Target, a TusA-like sulfurtransferase from Gammaproteobacteria (possibly one domain of a longer protein): MIETLTCDAELDARGLNCPLPLLKAKMELNRLASGAVLKVIATDAGSQRDFSTFARLSGHTLLHETAESGTYTYWLRKA
Starting binder, a nanobody of 119 residues: QVQLQESGGGLVQAGGSLRLSCAASGIYDGAKVLAWYRQTPGKQRERIAIIFDDGFSLYVDSVKGRFTISRDDAKNTMYLQMNSLIPEDTAVYYCNLNRLREDGSSEFWGRGTQVTVSS

Co-folded model of the target and the binder:
Amino acid sequence: MIETLTCDAELDARGLNCPLPLLKAKMELNRLASGAVLKVIATDAGSQRDFSTFARLSGHTLLHETAESGTYTYWLRKA
Amino acid sequence: QVQLQESGGGLVQAGGSLRLSCAASGIYDGAKVLAWYRQTPGKQRERIAIIFDDGFSLYVDSVKGRFTISRDDAKNTMYLQMNSLIPEDTAVYYCNLNRLREDGSSEFWGRGTQVTVSS
Repeated sequence: MIETLTCDAELDARGLNCPLPLLKAKMELNRLASGAVLKVIATDAGSQRDFSTFARLSGHTLLHETAESGTYTYWLRKA
Repeated sequence: QVQLQESGGGLVQAGGSLRLSCAASGIYDGAKVLAWYRQTPGKQRERIAIIFDDGFSLYVDSVKGRFTISRDDAKNTMYLQMNSLIPEDTAVYYCNLNRLREDGSSEFWGRGTQVTVSS
């Protein structure tokens, strides 16, 4: 089930306005080993485009994303 | 006292180029994210380009391929190179700086500079 998708680290970025969710996610990913999965939880709708574009340009993989009731969640695998 | 100061705006013919500069004084230490926004009358301010301290940059589709954001940390300055300008680029352009330190984040805005693109 999608709700059981595993991760190696979690970043709670709820309440933060863009660009802070992506900034903090980049900082966390820098600390992780290749292949590790970071889960990011955000509430700013602008984060959707930021994370989509970031994954495409960085080489990290956006494994899954959800958007439910103003909460946006991203699972990124470190390249 | 002005903490972020834009320059380089003005009137330019369609197809032309402008280079905007944003100089920071007193707030550049800890600057993690720099951005350019623009606003036309009656619309919400739109972030059009953003650059992180590692050089990673993002653009909105309407300016991708035409605009380039850059930063010169030695001069506490960021730039927006605007090429192939069209009348729809007419707006007030604002620089934006997000600083992250141990005590949290702070956001700073410039006063804005007008860019007008004539057909």

Every structure, contact and binding outcome described here is computed; none is measured in an experiment. Residues are numbered sequentially along each chain as shown, so nanobody positions do not follow antibody numbering schemes.

The site on the target combines a loop (N17, C18, P19) with helical residues. L20, L22, L23, M27, F54 and L57 supply a greasy surface, while K24, K26, R49 and D50 bring charge and T53 adds a small polar group. In the starting model, binder residue V33 in CDR1 rests against target P19 and L23. In CDR2, I50 touches P19, F52 covers L22, L23 and K26, D54 forms a salt bridge with K26, F56 sits on F54 and L57, and L58 meets T53. In CDR3, N98 contacts P19, L100 reaches L23 and M27, and S105 touches L20. From the framework, R47 pairs with target D50 and D61 with target R49. This starting binder is the first reference; each candidate is built on the current reference and compared with it.

Scoring of D54Y/N98Y against the target places it far below the reference, as a prediction. The reference is unchanged. D54, in CDR2, holds a salt bridge with target K26, and N98, in CDR3, rests on target P19. With tyrosine at both positions, the model offers no placement of either side chain that can be trusted. Losing the negative charge opposite K26 is a plausible cause, but the pair does not separate the two mutations.

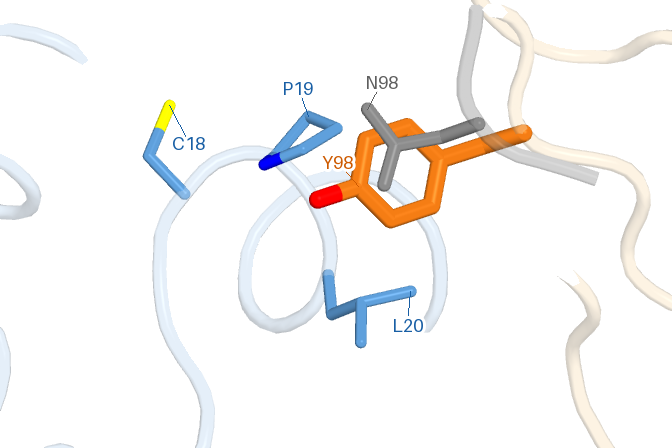
Close-up of N98Y, with the old side chain in gray, the new one in orange and target residues C18, P19 and L20 in blue. Here and below, any dashes link polar atoms that lie close in one sampled model; the discussion ignores those that don't recur across predictions.

Once F52M/L58R is made, the binder is predicted to grip the target much more loosely than the reference does, so the reference stays. Both residues lie in CDR2: F52 covers target L22, L23 and K26, and L58 touches target T53. Neither M52 nor R58 is placed reliably in the new model. Putting a charged arginine where a greasy leucine sat may contribute, though the loss of the F52 ring could matter as much.

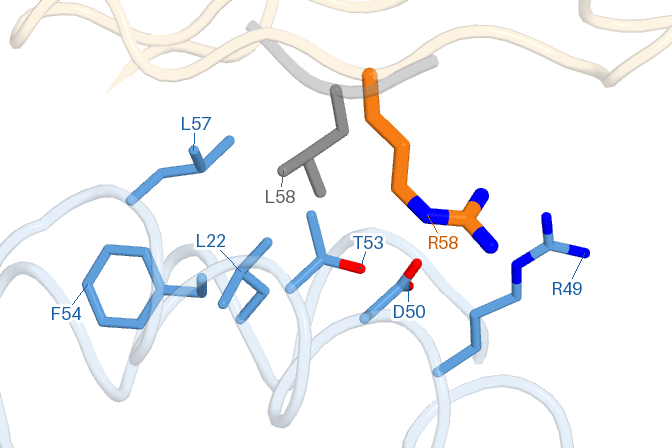
Close-up of L58R with target residues L22, R49, D50, T53, F54 and L57.

Swap in L58M/N98S and the binder ends up a stronger binder by prediction, and it becomes the new reference. In CDR2, L58 meets only target T53, whereas M58 reaches L22, T53 and F54. In CDR3, S98 keeps the contact with target P19 that N98 had. Elsewhere, binder L100 lets go of target M27 and S105 lets go of L20. The long, flexible, greasy methionine probably suits this mostly nonpolar patch, but the two mutations are not tested apart.

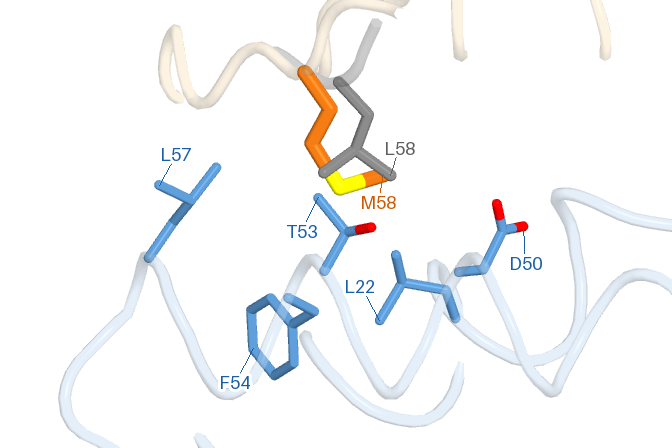
Close-up of L58M with target residues L22, D50, T53, F54 and L57.

Annotation for G30S/K32H: predicted affinity-neutral, about level with the reference, which is kept. Both positions are in CDR1, and neither G30 nor K32 holds a steady contact with the target. S30 makes none either, while H32 only grazes target L23. Binder L100 also gains a contact with target L20. Residues this peripheral likely have little to lose when they change.

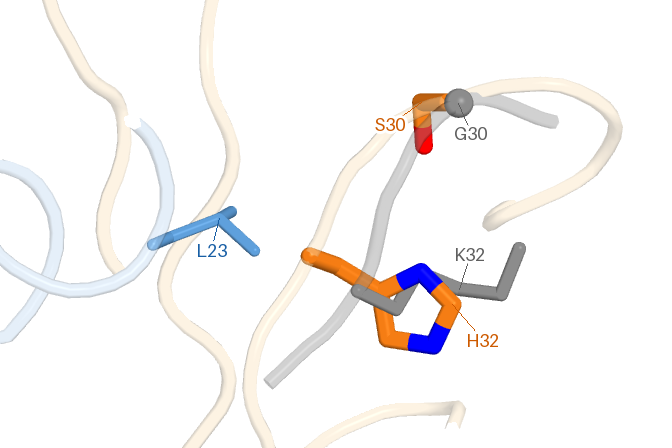
Close-up of K32H and G30S with target residue L23.

In our computational screen, D54T/L100F is predicted to weaken binding by a large margin, and the reference stands. The aspartate at 54 in CDR2 pairs with target K26, and L100 in CDR3 rests on target L23 and K24. The model gives no dependable position for T54 or F100. Threonine carries no charge to answer the lysine, which may be part of the cost; how much F100 adds cannot be told from this pair.

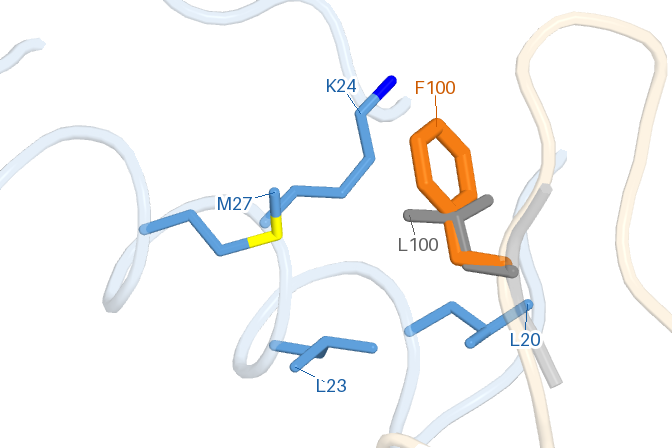
Close-up of L100F with target residues L20, L23, K24 and M27.

D53P/S98W yields a binder that, compared to the reference, is predicted to grip the target more firmly. It takes over as the reference. D53 in CDR2 has no steady contact with the target, but P53 rests on target L23. S98 in CDR3 touches only P19, while W98 spreads over N17, P19 and L20. Around them, binder F52 gains target P19, M58 gains D50 and S105 regains L20. The broad aromatic surface of tryptophan plausibly suits this loop, although the proline may deserve some of the credit.

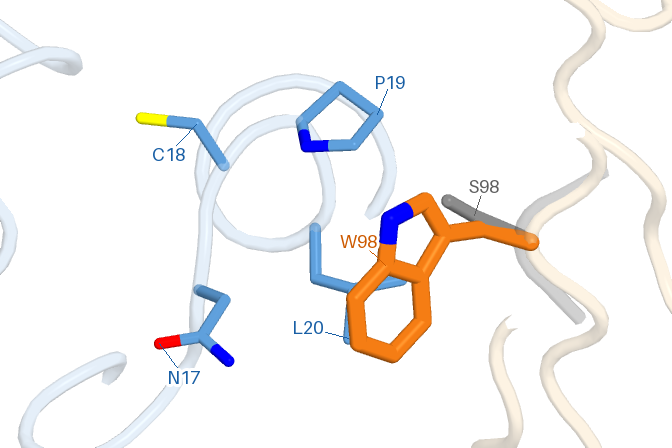
Close-up of S98W with target residues N17, C18, P19 and L20.

Scoring of F56V/L100A against the target places it far below the reference, again as a prediction, and the reference remains. F56 in CDR2 covers target K26, F54 and L57; V56 merely grazes K26. L100 in CDR3 rests on target L23 and K24, and A100 has only slight contact with L20 and L23. Binder M58 picks up F54 and L57, while W98 loses N17. Both new side chains are smaller, and the likely result is a poorly filled greasy surface.

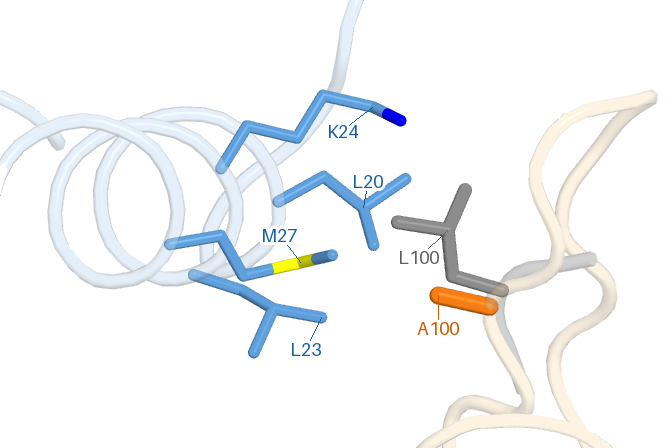
Close-up of L100A with target residues L20, L23, K24 and M27.

Once F56W/L100F is made, the binder is expected to grip the target more loosely than the reference does, and the reference is retained. W56, in CDR2, still covers target F54 and L57 but gives up K26. F100, in CDR3, widens its reach from L23 and K24 to include L20 and M27 as well. Binder M58 loses target L22. The bulk of tryptophan at 56 may disturb its neighbors, since the added contacts of F100 do not bring a better result.

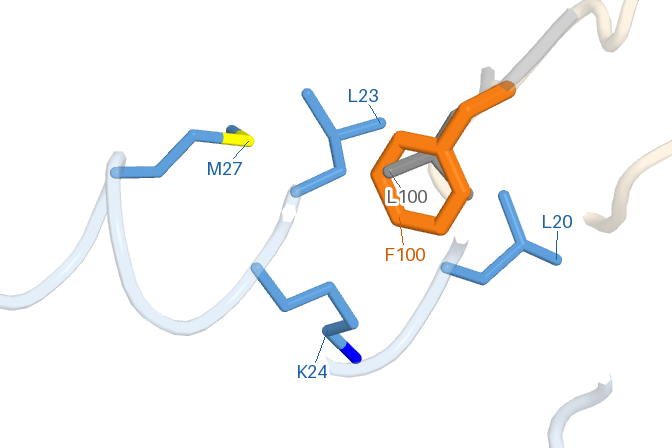
Close-up of L100F with target residues L20, L23, K24 and M27.

Swap in V33I/P53T and the binder ends up a weaker binder in the prediction; the reference holds. I33, in CDR1, keeps the contacts of V33 with target P19 and L23. In CDR2, P53 rests on target L23, but T53 has no steady contact at all. Binder F52 also loses target P19, M58 loses D50 and W98 loses N17, against small gains by K32, F56 and M58. The more polar threonine probably suits the leucine less well than proline does, though V33I is not cleared of blame.

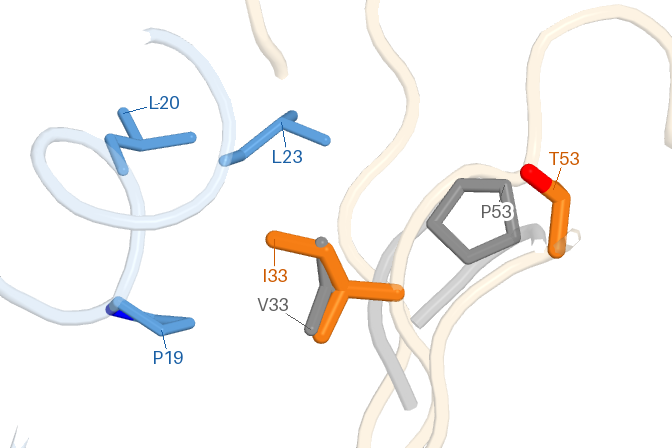
Close-up of V33I and P53T with target residues P19, L20 and L23.

Annotation for V33A/F52L: affinity-reducing by prediction, and strongly so, which leaves the reference in place. In CDR1, V33 sits against target P19 and L23, and A33 only skims them. In CDR2, F52 spans target P19, L22, L23 and K26, while L52 keeps just L22 and K26. Both mutations shrink a greasy side chain, and the thinner cover over P19 and L23 is a reasonable explanation for the joint result.

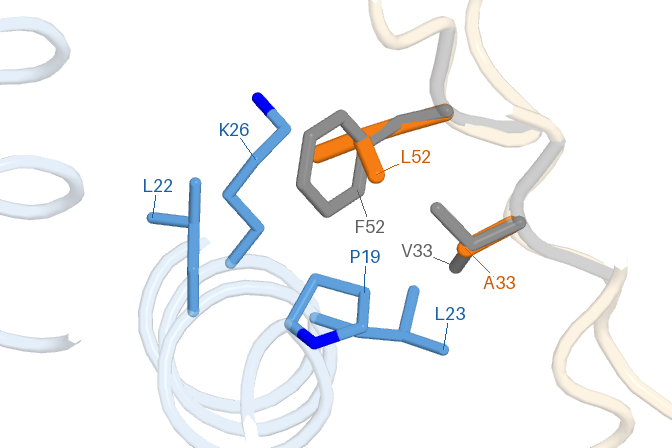
Close-up of F52L and V33A with target residues P19, L22, L23 and K26.

In our computational screen, A31T/S57Q is predicted to leave binding about unchanged, and the reference carries on. A31 in CDR1 lightly brushes target L23, and T31 makes a fuller contact with it. S57 in CDR2 has a glancing contact with target L57, and so does Q57. Both positions appear to lie at the margin of the interface, where a modest change in size or polarity has little to act on.

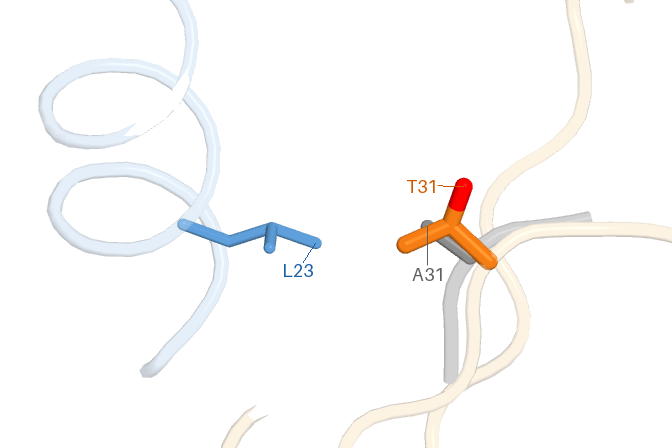
Close-up of A31T with target residue L23.

D54Q/S105K yields a binder that, compared to the reference, is predicted to grip the target far less firmly. The reference is not replaced. D54 in CDR2 loses its salt bridge with target K26, as Q54 finds no steady contact. S105 in CDR3 touches target L20, and K105 does not. Binder A31 gains L23, which does not make up for this. Glutamine is polar but uncharged, so the missing charge opposite K26 is a likely factor, with S105K a possible second one.

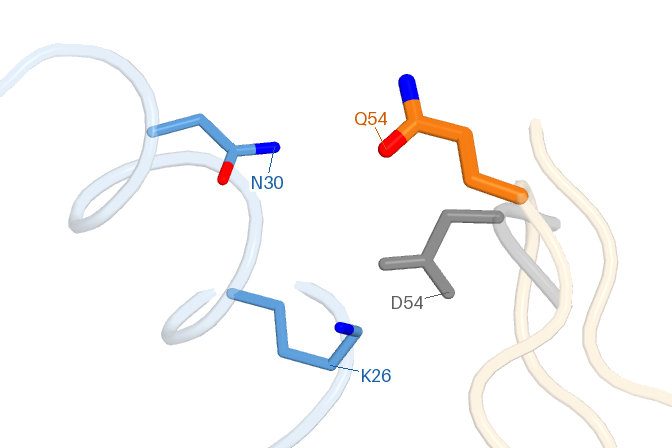
Close-up of D54Q with target residues K26 and N30.

Scoring of F52L/S57M against the target places it, by prediction, far below the reference, which stays as it is. Within CDR2, F52 covers target P19, L22, L23 and K26, but L52 holds on to K26 alone. M57 grazes target L57 just as S57 does. Further off, binder V33 loses L23, M58 loses D50 and L100 loses K24. Leucine is smaller than phenylalanine and has no ring, which probably explains much of the lost cover at 52.

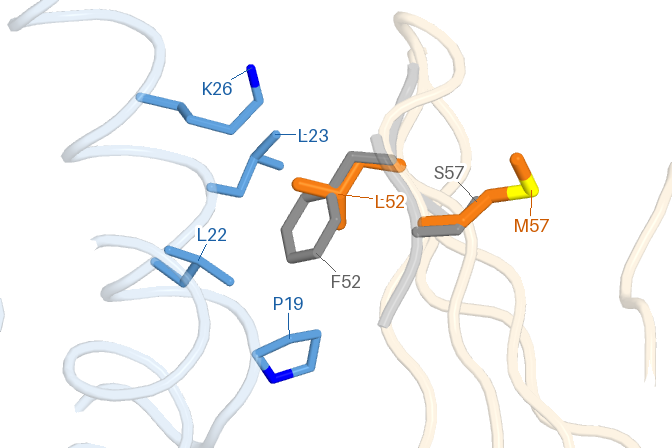
Close-up of F52L and S57M with target residues P19, L22, L23 and K26.

Once A31L/L100W is made, the binder is predicted to grip the target about as tightly as the reference does, so nothing is carried forward. L31, in CDR1, exchanges a faint contact with target L23 for one with M27. W100, in CDR3, rests on L20, L23 and M27, where L100 has L23 and K24. Binder S105 loses target L20. Position 100 seems able to hold a large aromatic side chain here, with gains and losses that roughly cancel.

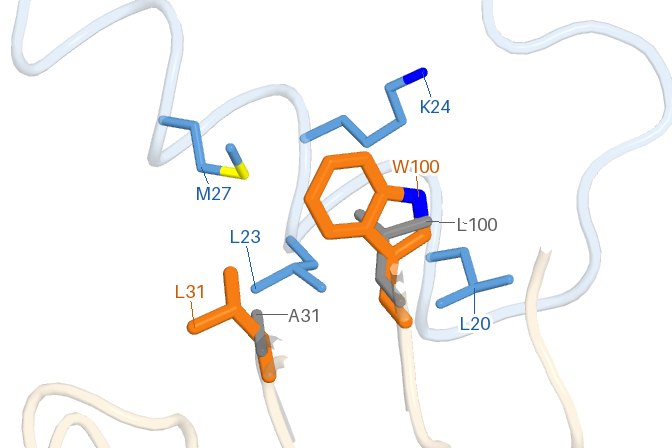
Close-up of L100W and A31L with target residues L20, L23, K24 and M27.

Swap in P53L/S105G and the binder ends up, by prediction, a weaker binder; the reference is kept. P53 in CDR2 rests on target L23, yet L53 has no steady contact despite being greasy too. S105 in CDR3 touches target L20, and G105, with no side chain, does not. Binder F52 also loses target P19, while F56 gains S58 and M58 gains F54. The loss of both direct contacts fits the outcome, but not which mutation costs more.

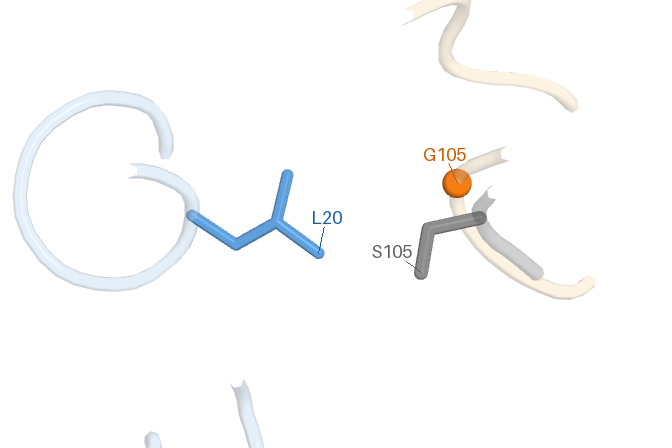
Close-up of S105G with target residue L20.

Annotation for V33P/F52Y: predicted affinity-reducing, with the reference unchanged. P33 in CDR1 keeps target P19 and L23, and Y52 in CDR2 keeps P19, L22, L23 and K26. The only listed loss is the contact between binder S105 and target L20, so the contacts explain little. One possibility is that the added hydroxyl of tyrosine is unwelcome against such a greasy surface.

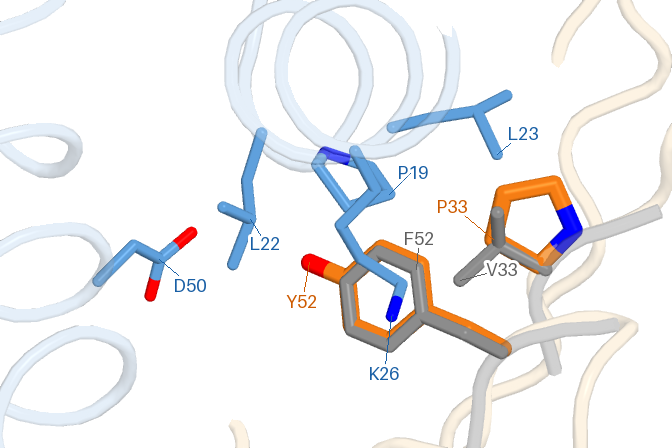
Close-up of F52Y and V33P with target residues P19, L22, L23, K26 and D50.

In our computational screen, Y28G/A31P is predicted to leave binding about the same, and the reference continues. Both residues are in CDR1. Neither Y28 nor G28 has a steady contact with the target, and P31 brushes target L23 as lightly as A31 does. With so little contact before or after, a near-neutral result is unsurprising.

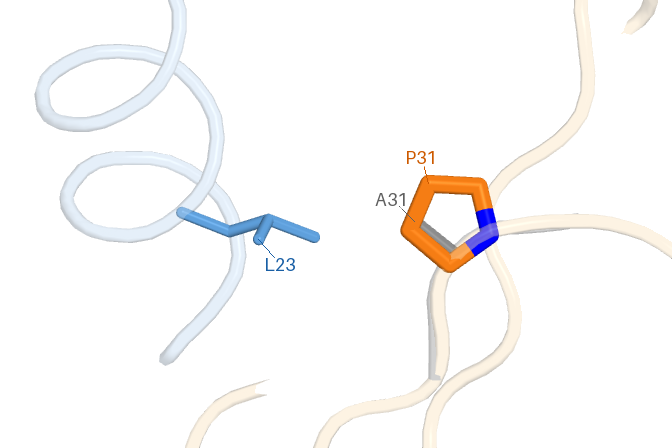
Close-up of A31P with target residue L23.

F52Y/F56L yields a binder that, compared to the reference, is predicted to grip the target less firmly, and the reference is retained. Both CDR2 side chains keep their partners: Y52 stays on target P19, L22, L23 and K26, and L56 stays on K26, F54 and L57. Binder W98 loses target N17. These contacts do not account for the drop; the extra polarity at 52 or the smaller side chain at 56 may play a part.

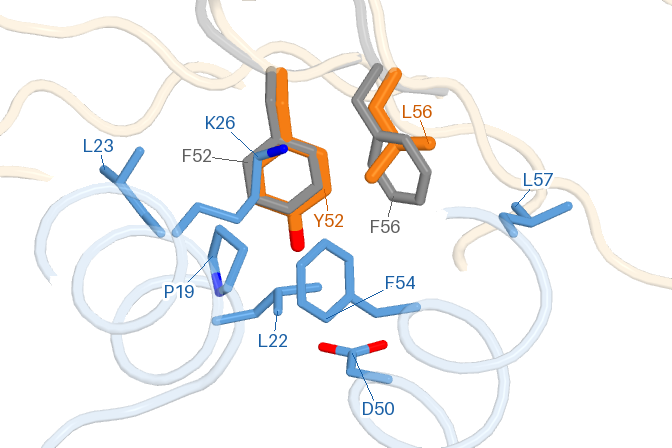
Close-up of F52Y and F56L with target residues P19, L22, L23, K26, D50, F54 and L57.

Scoring of V33I/I50Y against the target places it far below the reference, as predicted binding goes, and the reference is kept. I33 in CDR1 retains target P19 and L23. In CDR2, Y50 keeps the contact of I50 with target P19 and adds a hydrogen bond to D50. Binder M58 loses target D50, and R47 moves away from the like charge of R49. Tyrosine is much bulkier than isoleucine, so crowding may outweigh the new bond, though the contacts do not prove it.

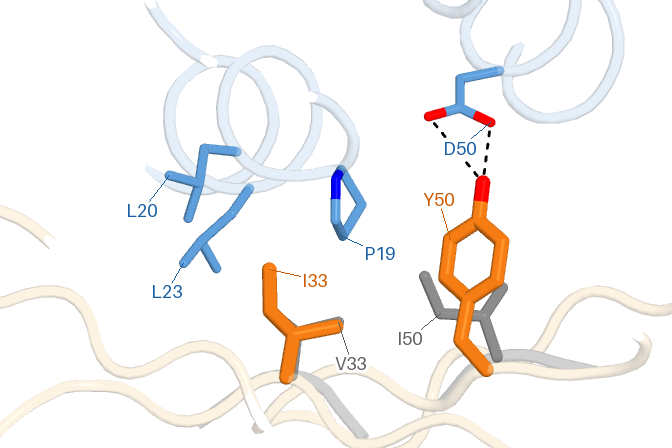
Close-up of V33I and I50Y with target residues P19, L20, L23 and D50.

The best design overall is therefore the reference that D53P/S98W produces on top of L58M/N98S. It differs from the starting binder by D53P, L58M and N98W, and it is predicted to bind far better than the start.

Final binder: QVQLQESGGGLVQAGGSLRLSCAASGIYDGAKVLAWYRQTPGKQRERIAIIFPDGFSMYVDSVKGRFTISRDDAKNTMYLQMNSLIPEDTAVYYCNLWRLREDGSSEFWGRGTQVTVSS

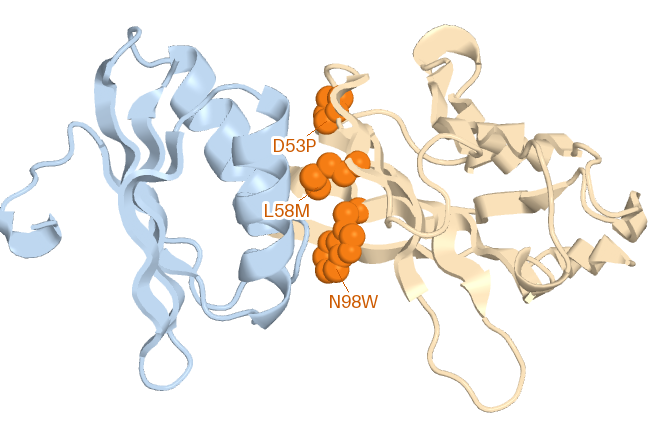
The whole final complex, with the target in pale blue, the binder in pale orange and the side chains that differ from the start as orange spheres.

Taken together, the predictions favor a binder that lays a broad, greasy surface over the target's leucines and P19, with one well-placed negative charge beside K26. Position 52 appears to want phenylalanine: every candidate with methionine, leucine or tyrosine there scores lower, though always alongside a second mutation. Position 54 favors aspartate facing K26, since the uncharged tyrosine, threonine and glutamine all coincide with large predicted losses, also in pairs. At 56, phenylalanine looks better than valine, tryptophan or leucine, which suggests a fit to its size as well as its greasiness.

Position 98 tolerates serine and does well with tryptophan over N17, P19 and L20; the poor result with tyrosine comes together with the loss of D54. Proline at 53 is favored over threonine and leucine, both of which lose L23. Methionine suits 58, where arginine fares badly in its one pairing. Positions 33 and 50 are best left as valine and isoleucine, for no candidate that changes them improves, but none tests them alone. Position 100 accepts tryptophan at no predicted cost and should stay large and greasy, as alanine loses most of its contact. A small serine at 105 keeps a touch on L20 that lysine and glycine lack.

Positions 28, 30, 31, 32 and 57 matter less: changes confined to them are predicted to be neutral. What to avoid is removing the charge at 54, trimming the greasy side chains at the center, or adding bulk or polarity there merely to gain a contact. A longer contact list does not guarantee a better prediction.